Designing a nanobody against ClpS

The surface this nanobody covers on ClpS, the ATP-dependent Clp protease adaptor protein of Saccharomonospora, consists of two helices, a neighbouring strand and their adjoining loops. It mixes hydrophobic side chains with charges of both signs. All structures and binding outcomes described here come from a prediction model, and none has been measured.

The target sequence is: MTERTARGRWHVDLHHDDVNRYPGMAFVLRHVCGLDKETGVALADEAQRHGTARVLSCDTRDDAERIVAEIQLLGVRATVSVASEDAG

The starting binder is: QVQLVESGGGSVQAGGSLRLSCAASGRTSSDFNMAWFRQAPGKERENVAVIASKEDETYYAESVKGRFTISRDNAKNTVYLQMNSLKPEDTAVYYCAAFNIRFVSGSRGKFERYWGQGTQVTVSS

Backbone model:
Amino acid sequence: MTERTARGRWHVDLHHDDVNRYPGMAFVLRHVCGLDKETGVALADEAQRHGTARVLSCDTRDDAERIVAEIQLLGVRATVSVASEDAG
Amino acid sequence: QVQLVESGGGSVQAGGSLRLSCAASGRTSSDFNMAWFRQAPGKERENVAVIASKEDETYYAESVKGRFTISRDNAKNTVYLQMNSLKPEDTAVYYCAAFNIRFVSGSRGKFERYWGQGTQVTVSS
Repeated sequence: MTERTARGRWHVDLHHDDVNRYPGMAFVLRHVCGLDKETGVALADEAQRHGTARVLSCDTRDDAERIVAEIQLLGVRATVSVASEDAG
Repeated sequence: QVQLVESGGGSVQAGGSLRLSCAASGRTSSDFNMAWFRQAPGKERENVAVIASKEDETYYAESVKGRFTISRDNAKNTVYLQMNSLKPEDTAVYYCAAFNIRFVSGSRGKFERYWGQGTQVTVSS
């Protein structure tokens, strides 16, 4: 049904913040997002260079918001964004 | 289900040390990232230290780095927070937390978080 075509529309973005580091970007990328060390380093570098890095896509807004809440509890600024409407 | 029970809190003079314990039951603590949080009166709860389930990697808030050490004893299913060189600003209720938050694209992910009841630490000058 249409649920499978809606998957990946809700994005989680992490934001670089020189002040708020603990447990920090490294922990979140490696242990919450499940990324290997090399991929986590690449995304942390992207966040440092551009201010933000997109790390996850979720099927529902609730999942994305839950993940963001957990990430922010761990001291990393994160937000939810949605893809532009592209289904018709 | 996971139950977490903190102990070891109390009153100490500045410069002193305390060791907090967090005993887990119901499931093994090594399945979780384990953390200590603290909440001082009138402030938001803040993360102090994390010991990750993967490779027991440790992470600390800048305000406690070098003074506090988190560790895990799997045989006792217990996590510790060794607090040295305590300062009055360390005064707070300390909470143990167990969490397993993992997302795999295309699935709902895993969202587990459990809290202990808290233990008071008071550091007097």

Numbering runs sequentially along each chain, not by an antibody scheme. Each step alters the template, the best design so far, and is compared with it. Substituted residues always belong to the binder, and the residues they touch to the target.

1. What follows from V50M and R108K, when Val50 in CDR2 rests on target Phe27 and Arg108 in CDR3 grazes Asp63? The pair is predicted to be beneficial and enters the template. Met50 keeps Phe27 and adds Leu74, while Lys108 has no stable partner. The longer methionine may help by bridging the two helices, though its effect is not isolated.

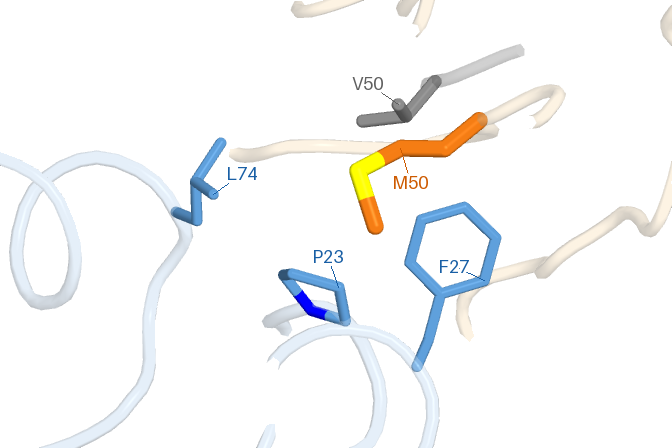
V50M beside target Pro23, Phe27 and Leu74, with the old side chain gray, the new one orange and target residues blue. Dashes in these pictures mark polar contacts in a single prediction; the text counts only contacts that most of the models share.

2. Binder Tyr59 lies against target Pro23, Gly24 and Phe27, so what does Y59A do? The predicted effect is positive, and alanine is kept. It still touches Pro23 and Phe27, binder Asn33 meets Phe27, and binder Asn47 and Phe103 gain hydrogen bonds to the target backbone. Removing the ring may let the surfaces settle together.

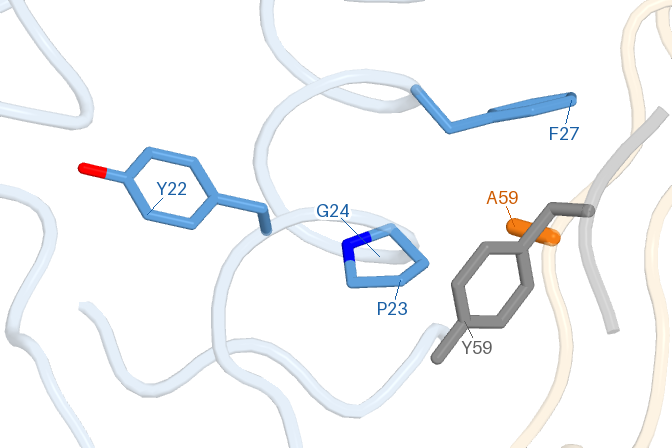
Y59A beside target Tyr22, Pro23, Gly24 and Phe27.

3. What if A59L enlarges that alanine next to target Pro23 and Phe27? This is predicted to be deleterious, so alanine stays. Leucine adds Gly24, but binder Asn33 leaves Phe27 and binder Asn47 loses its hydrogen bond to Leu74. In this template, bulk here seems to cost contacts nearby.

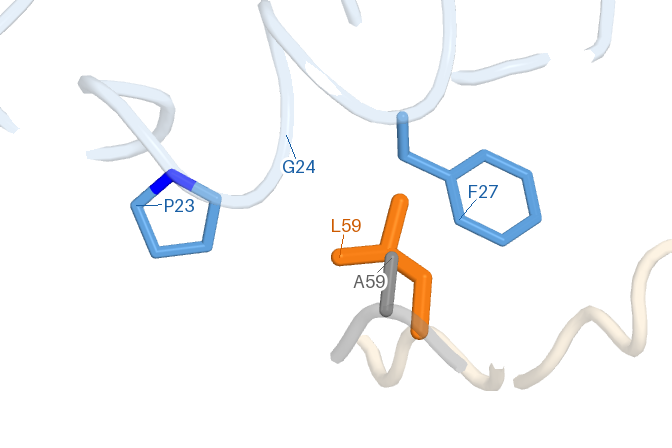
A59L beside target Pro23, Gly24 and Phe27.

4. How do M50V and S105R fare, given that Met50 touches target Phe27 and Leu74, and Ser105 hydrogen-bonds to the Ser57 backbone? Their predicted effect is negative, and the template stands. Val50 trades Leu74 for Pro23, Arg105 only brushes Ser57, and the contacts gained in step 2 disappear. Either substitution could be responsible.

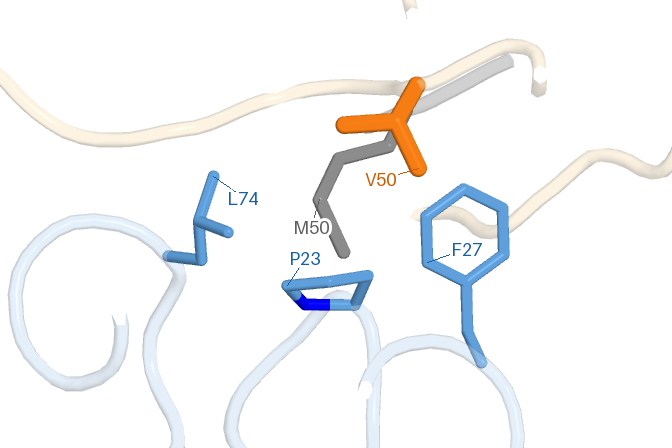
M50V beside target Pro23, Phe27 and Leu74.

5. What about M50V, K108R, G109F and F111L together? Met50 touches target Phe27 and Leu74, Phe111 touches Arg66 and Glu70, and Lys108 and Gly109 lack stable partners. The set is predicted to be beneficial and is carried forward. Val50 gives up Leu74, Arg108 grazes Asp59, and Leu111 keeps both partners. Phe109 now covers Asp63 and Ile67, a plausible source of the gain, though no single substitution can be credited.

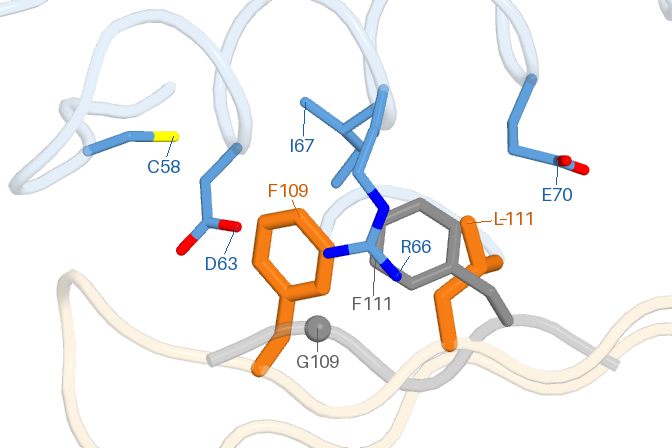
F111L and G109F beside target Asp63, Arg66, Ile67 and Glu70.

6. Binder Ser107 touches target Cys58 and hydrogen-bonds to Asp59, while Phe109 covers Asp63 and Ile67. What do S107T and F109Q bring? They are predicted to be strongly deleterious and are dropped. Thr107 merely skims Ser57, and Gln109 moves to Leu56 and the Ser57 backbone. These contacts probably cannot replace the loop's former anchors.

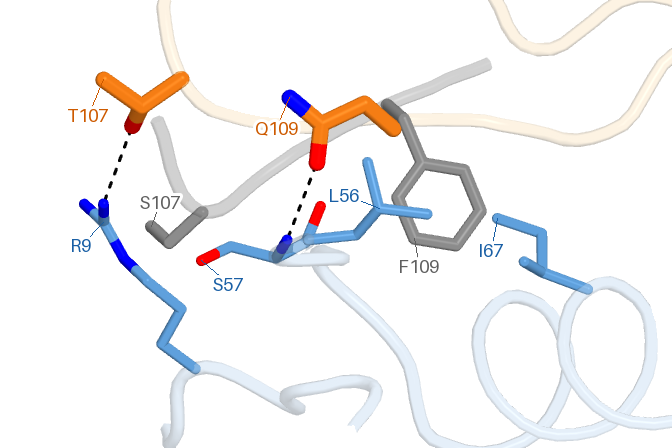
F109Q and S107T near target Leu56, Ser57 and Ile67, with the old binder laid onto the new pose.

7. How does F103L play out where Phe103 lies on target Cys33 and Gly34? The predicted effect is negative, so phenylalanine remains. Leu103 finds no lasting contact, and binder Ser107, Phe109 and Leu111 each lose an interaction. The ring may help position the rest of CDR3.

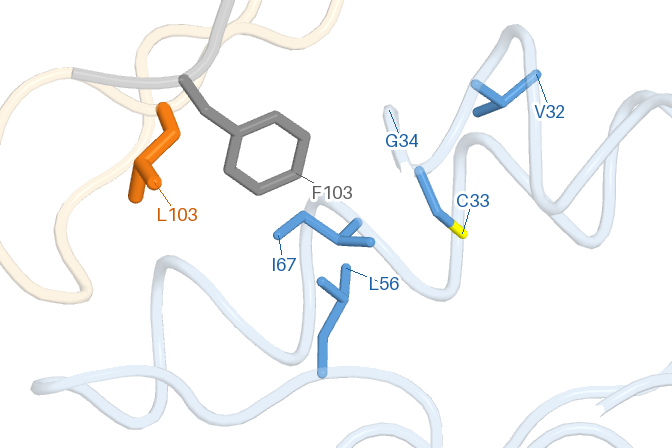
F103L near target Val32, Cys33, Gly34, Leu56 and Ile67.

8. Does I101V matter, with Ile101 resting on target Val32? It is predicted to be neutral, and the template keeps isoleucine. Valine also reaches Val32, suggesting that the extra carbon contributes little.

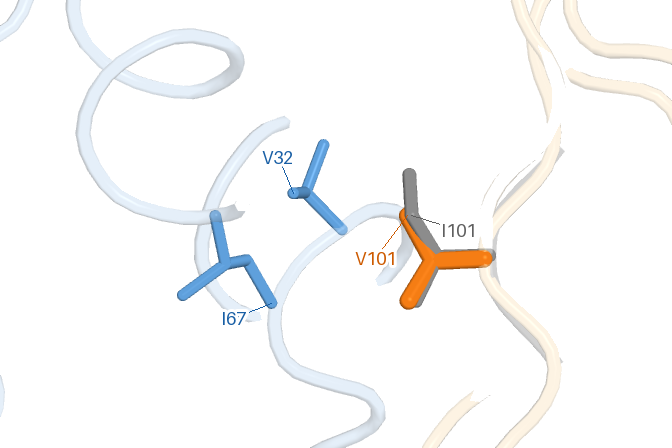
I101V beside target Val32 and Ile67.

9. What does K54R change, when Lys54 only grazes target His31? The predicted effect is negligible, and lysine stays. Arginine is just as marginal, probably because this position sits at the rim of the interface.

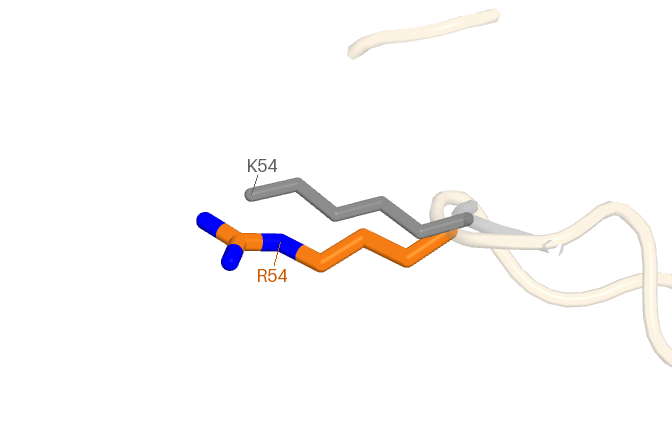
K54R, with no target residue close enough to be drawn.

10. Binder Glu55 forms a salt bridge with target Arg30, and Leu111 leans on Arg66 and Glu70. What comes of E55Y and L111H? The pair is predicted to be deleterious and is set aside. Tyr55 has no stable partner, and His111 exchanges packing for a hydrogen bond to Glu70. Losing either the charge pair or the packing could explain this.

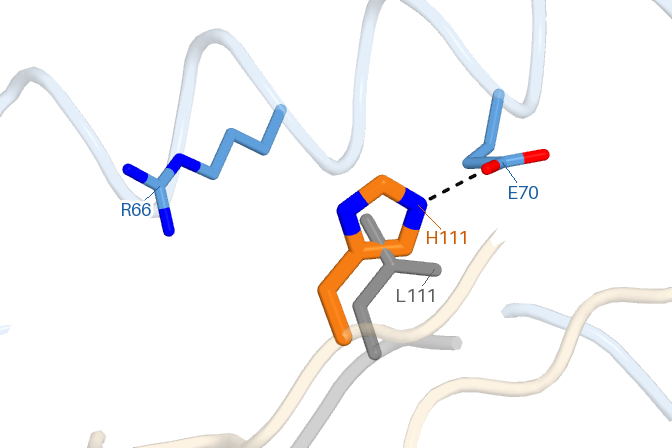
L111H beside target Arg66 and Glu70.

11. What happens with A59Y, K110P, L111S and R113W? Ala59 touches target Phe27, Lys110 has no lasting contact, Leu111 meets Arg66 and Glu70, and Arg113 touches Leu73 and pairs with Glu70. The predicted effect is negative, leaving the template unchanged. The binder shifts: Tyr59 spreads over Pro23, Ala26, Phe27 and His31, Pro110 stays unengaged, Ser111 hydrogen-bonds to Glu70, and Trp113 lies on Leu73 and Leu74. The lost salt bridge and leucine packing may outweigh these additions.

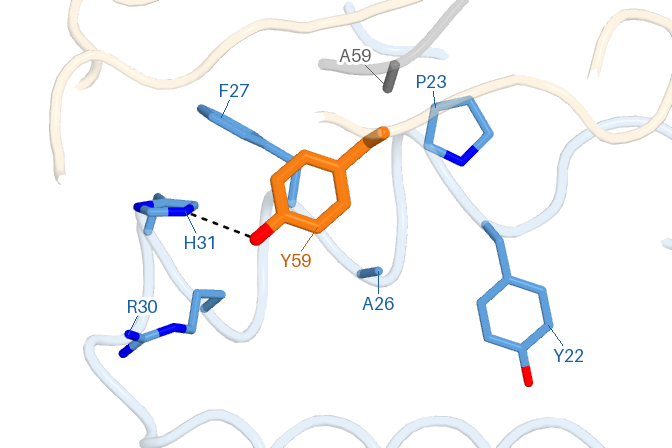
A59Y beside target Pro23, Ala26, Phe27 and His31.

12. How do E55D, E57D, A59Y and S107R combine? Both glutamates pair with target Arg30, Glu57 also hydrogen-bonds to His31, Ala59 touches Phe27, and Ser107 holds Cys58 and Asp59. The combination is predicted to be neutral and is not adopted. The aspartates preserve those polar links, Tyr59 adds Pro23 and Gly24, and Arg107 replaces hydrogen bonds to Asp59 with a salt bridge. Gains and losses may cancel.

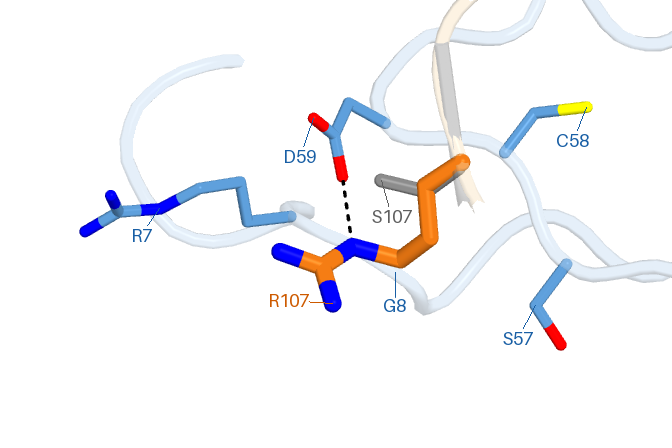
S107R beside target Gly8, Ser57, Cys58 and Asp59.

13. With Ala59 on target Phe27 and Gly106 skimming target Ser57, what do A59L and G106R do? They are predicted to be beneficial, and both join the template. Leu59 adds Pro23, while Arg106 still only skims Ser57. Leucine may fit better than in step 3 because binder position 50 now holds valine, or arginine may help in a way the contacts do not show.

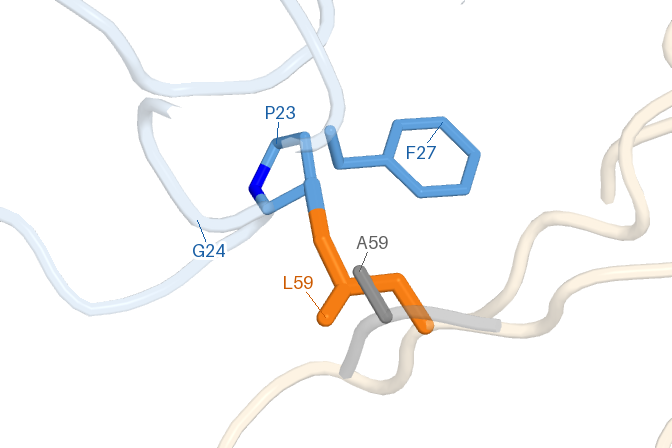
A59L beside target Pro23, Gly24 and Phe27.

14. What results from N33L, E55H, E57L and L111M? Asn33 in CDR1 grazes target His31, Glu55 pairs with Arg30, Glu57 touches Phe27 and hydrogen-bonds to His31, and Leu111 meets Arg66 and Glu70. The predicted effect is strongly negative, and the set is discarded. The binder cannot be placed reliably, so its contacts are unknown. Removing both acids near Arg30 is one possible cause.

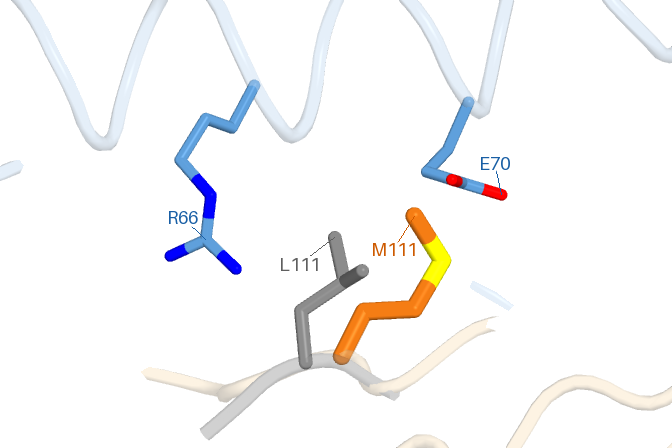
L111M near target Arg66 and Glu70, with the variant laid onto the template's pose.

15. Binder Ala52 and Glu57 both touch target Phe27 and His31, so how do A52S and E57Q fare? They are predicted to be deleterious, and neither is kept. Ser52 scarcely reaches His31, while Gln57 touches it without the hydrogen bond, and both leave Phe27. This patch may prefer a nonpolar residue at 52, an acid at 57, or both.

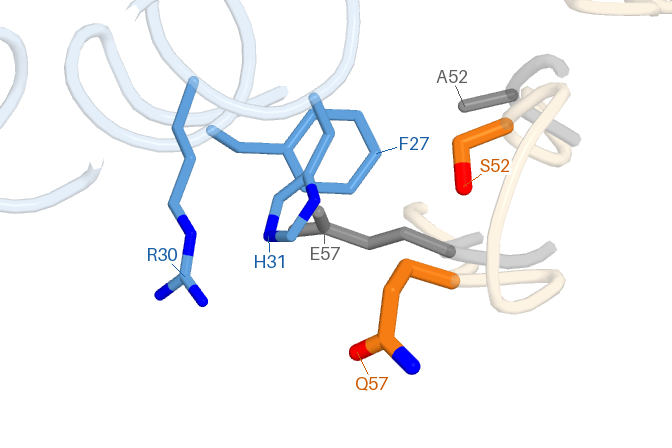
E57Q and A52S beside target Phe27, Arg30 and His31.

16. What do F103I, S107R, R108Y and F109Y do to CDR3? Phe103 covers target Cys33, Gly34 and Leu56, Ser107 hydrogen-bonds to Asp59, Arg108 forms a salt bridge with it, and Phe109 covers Asp63 and Ile67. This step is predicted to be strongly deleterious, so the template holds. Ile103 and Tyr109 stay engaged and add hydrogen bonds, but Arg107 and Tyr108 lack stable contacts. Losing their links to Asp59 probably contributes.

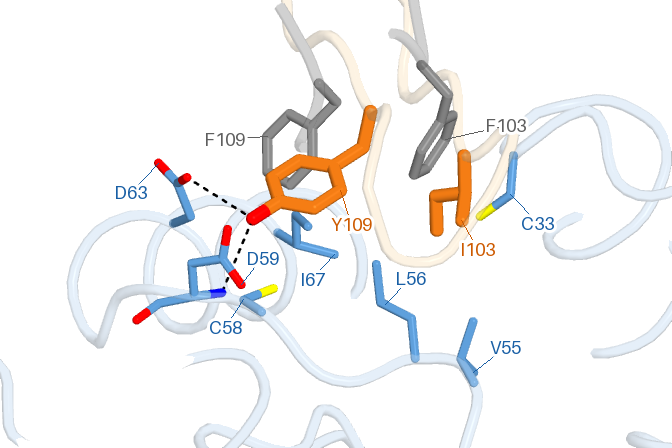
F109Y and F103I near target Cys33, Leu56, Cys58, Asp63 and Ile67.

17. What about N33D and L111K, where Asn33 brushes target His31 and Leu111 lies on Arg66 and Glu70? The predicted effect is strongly negative, and both are dropped. Asp33 remains marginal. Lys111 pairs with Glu70 but sits near the positive Arg66, and binder Arg113 loses its packing against Glu70. Charge repulsion is a plausible cause, though Asp33 may share the blame.

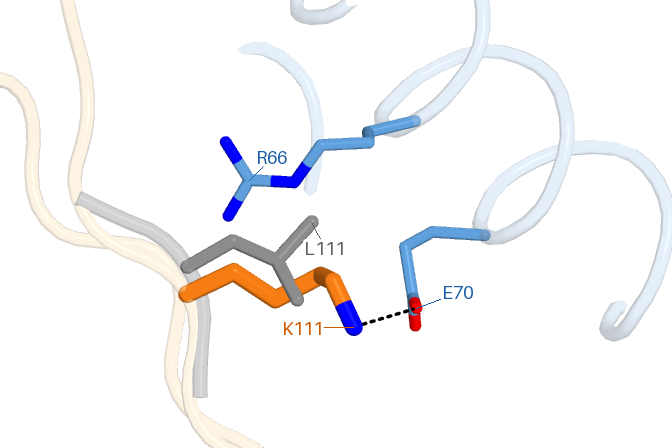
L111K beside target Arg66 and Glu70.

18. How do E57D and F109V perform, with Glu57 on target Phe27 and His31, and Phe109 on Asp63 and Ile67? The pair is predicted to be deleterious and is not retained. Both shorter side chains keep their partners, although binder Phe103 loses Gly34, so the contacts explain little. Valine may simply bury less surface.

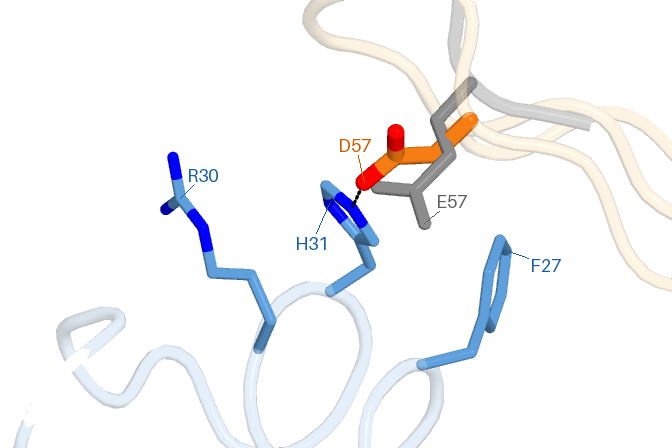
E57D beside target Phe27, Arg30 and His31.

19. What follows from N33G, F99L, I101W and R113I? Asn33 grazes target His31, Phe99 rests on Leu74, Ile101 on Val32, and Arg113 touches Leu73 and pairs with Glu70. The predicted effect is strongly negative, and the template stays. No dependable arrangement of the complex emerges. Crowding by tryptophan or removal of the salt bridge might be responsible.

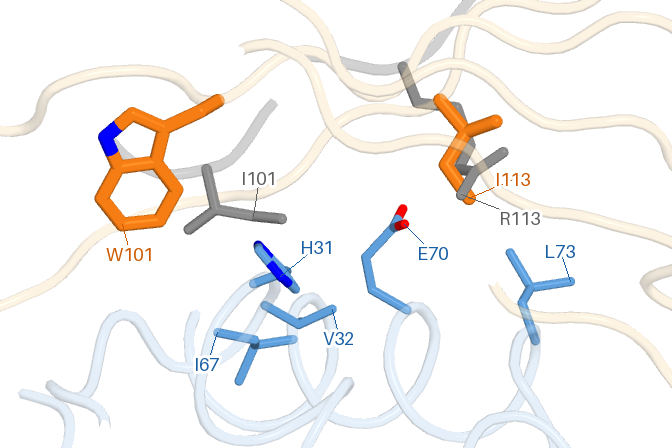
I101W and R113I near target Val32, Glu70 and Leu73, with the variant laid onto the template's pose.

The best design is the template from step 13, which differs from the start by Y59L, G106R, G109F and F111L. Their combined predicted effect is strongly positive, and the interface is modelled with confidence.

Its sequence is: QVQLVESGGGSVQAGGSLRLSCAASGRTSSDFNMAWFRQAPGKERENVAVIASKEDETLYAESVKGRFTISRDNAKNTVYLQMNSLKPEDTAVYYCAAFNIRFVSRSRFKLERYWGQGTQVTVSS

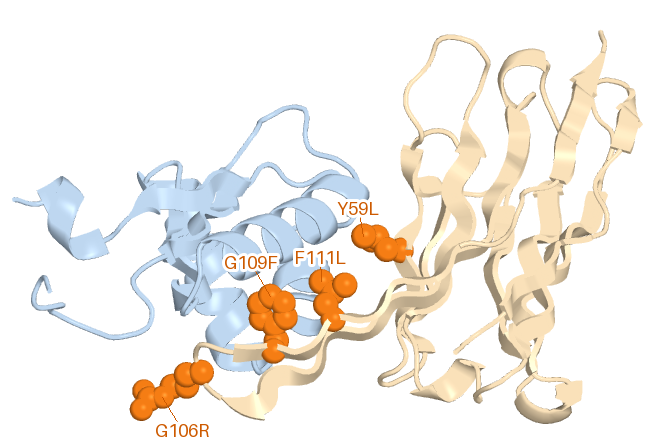
The final complex, with the target pale blue, the binder pale orange and side chains that differ from the start as orange spheres.

What does this target want from a binder? Around target Phe27, Arg30 and His31, the predictions favor nonpolar side chains at binder positions 50, 52 and 59, with acids at 55 and 57. The preferred size at 59 appears to depend on the accompanying substitutions.

In CDR3, they favor phenylalanine at 103 against target Cys33 and Gly34 and at 109 against Asp63 and Ile67, with isoleucine or valine at 101 on Val32. Binder Ser107 and Arg108 supply polar links to target Asp59, while binder Phe99, Leu111 and Arg113 line the helix from Arg66 to Leu74, the arginine pairing with Glu70.

The predictions disfavor replacing the ring at 103 with an aliphatic side chain. Less certainly, since these substitutions come in groups, they also disfavor removing the CDR2 acids, shrinking 109 or making it polar, breaking the links to target Asp59, and placing a polar or positive residue at 111.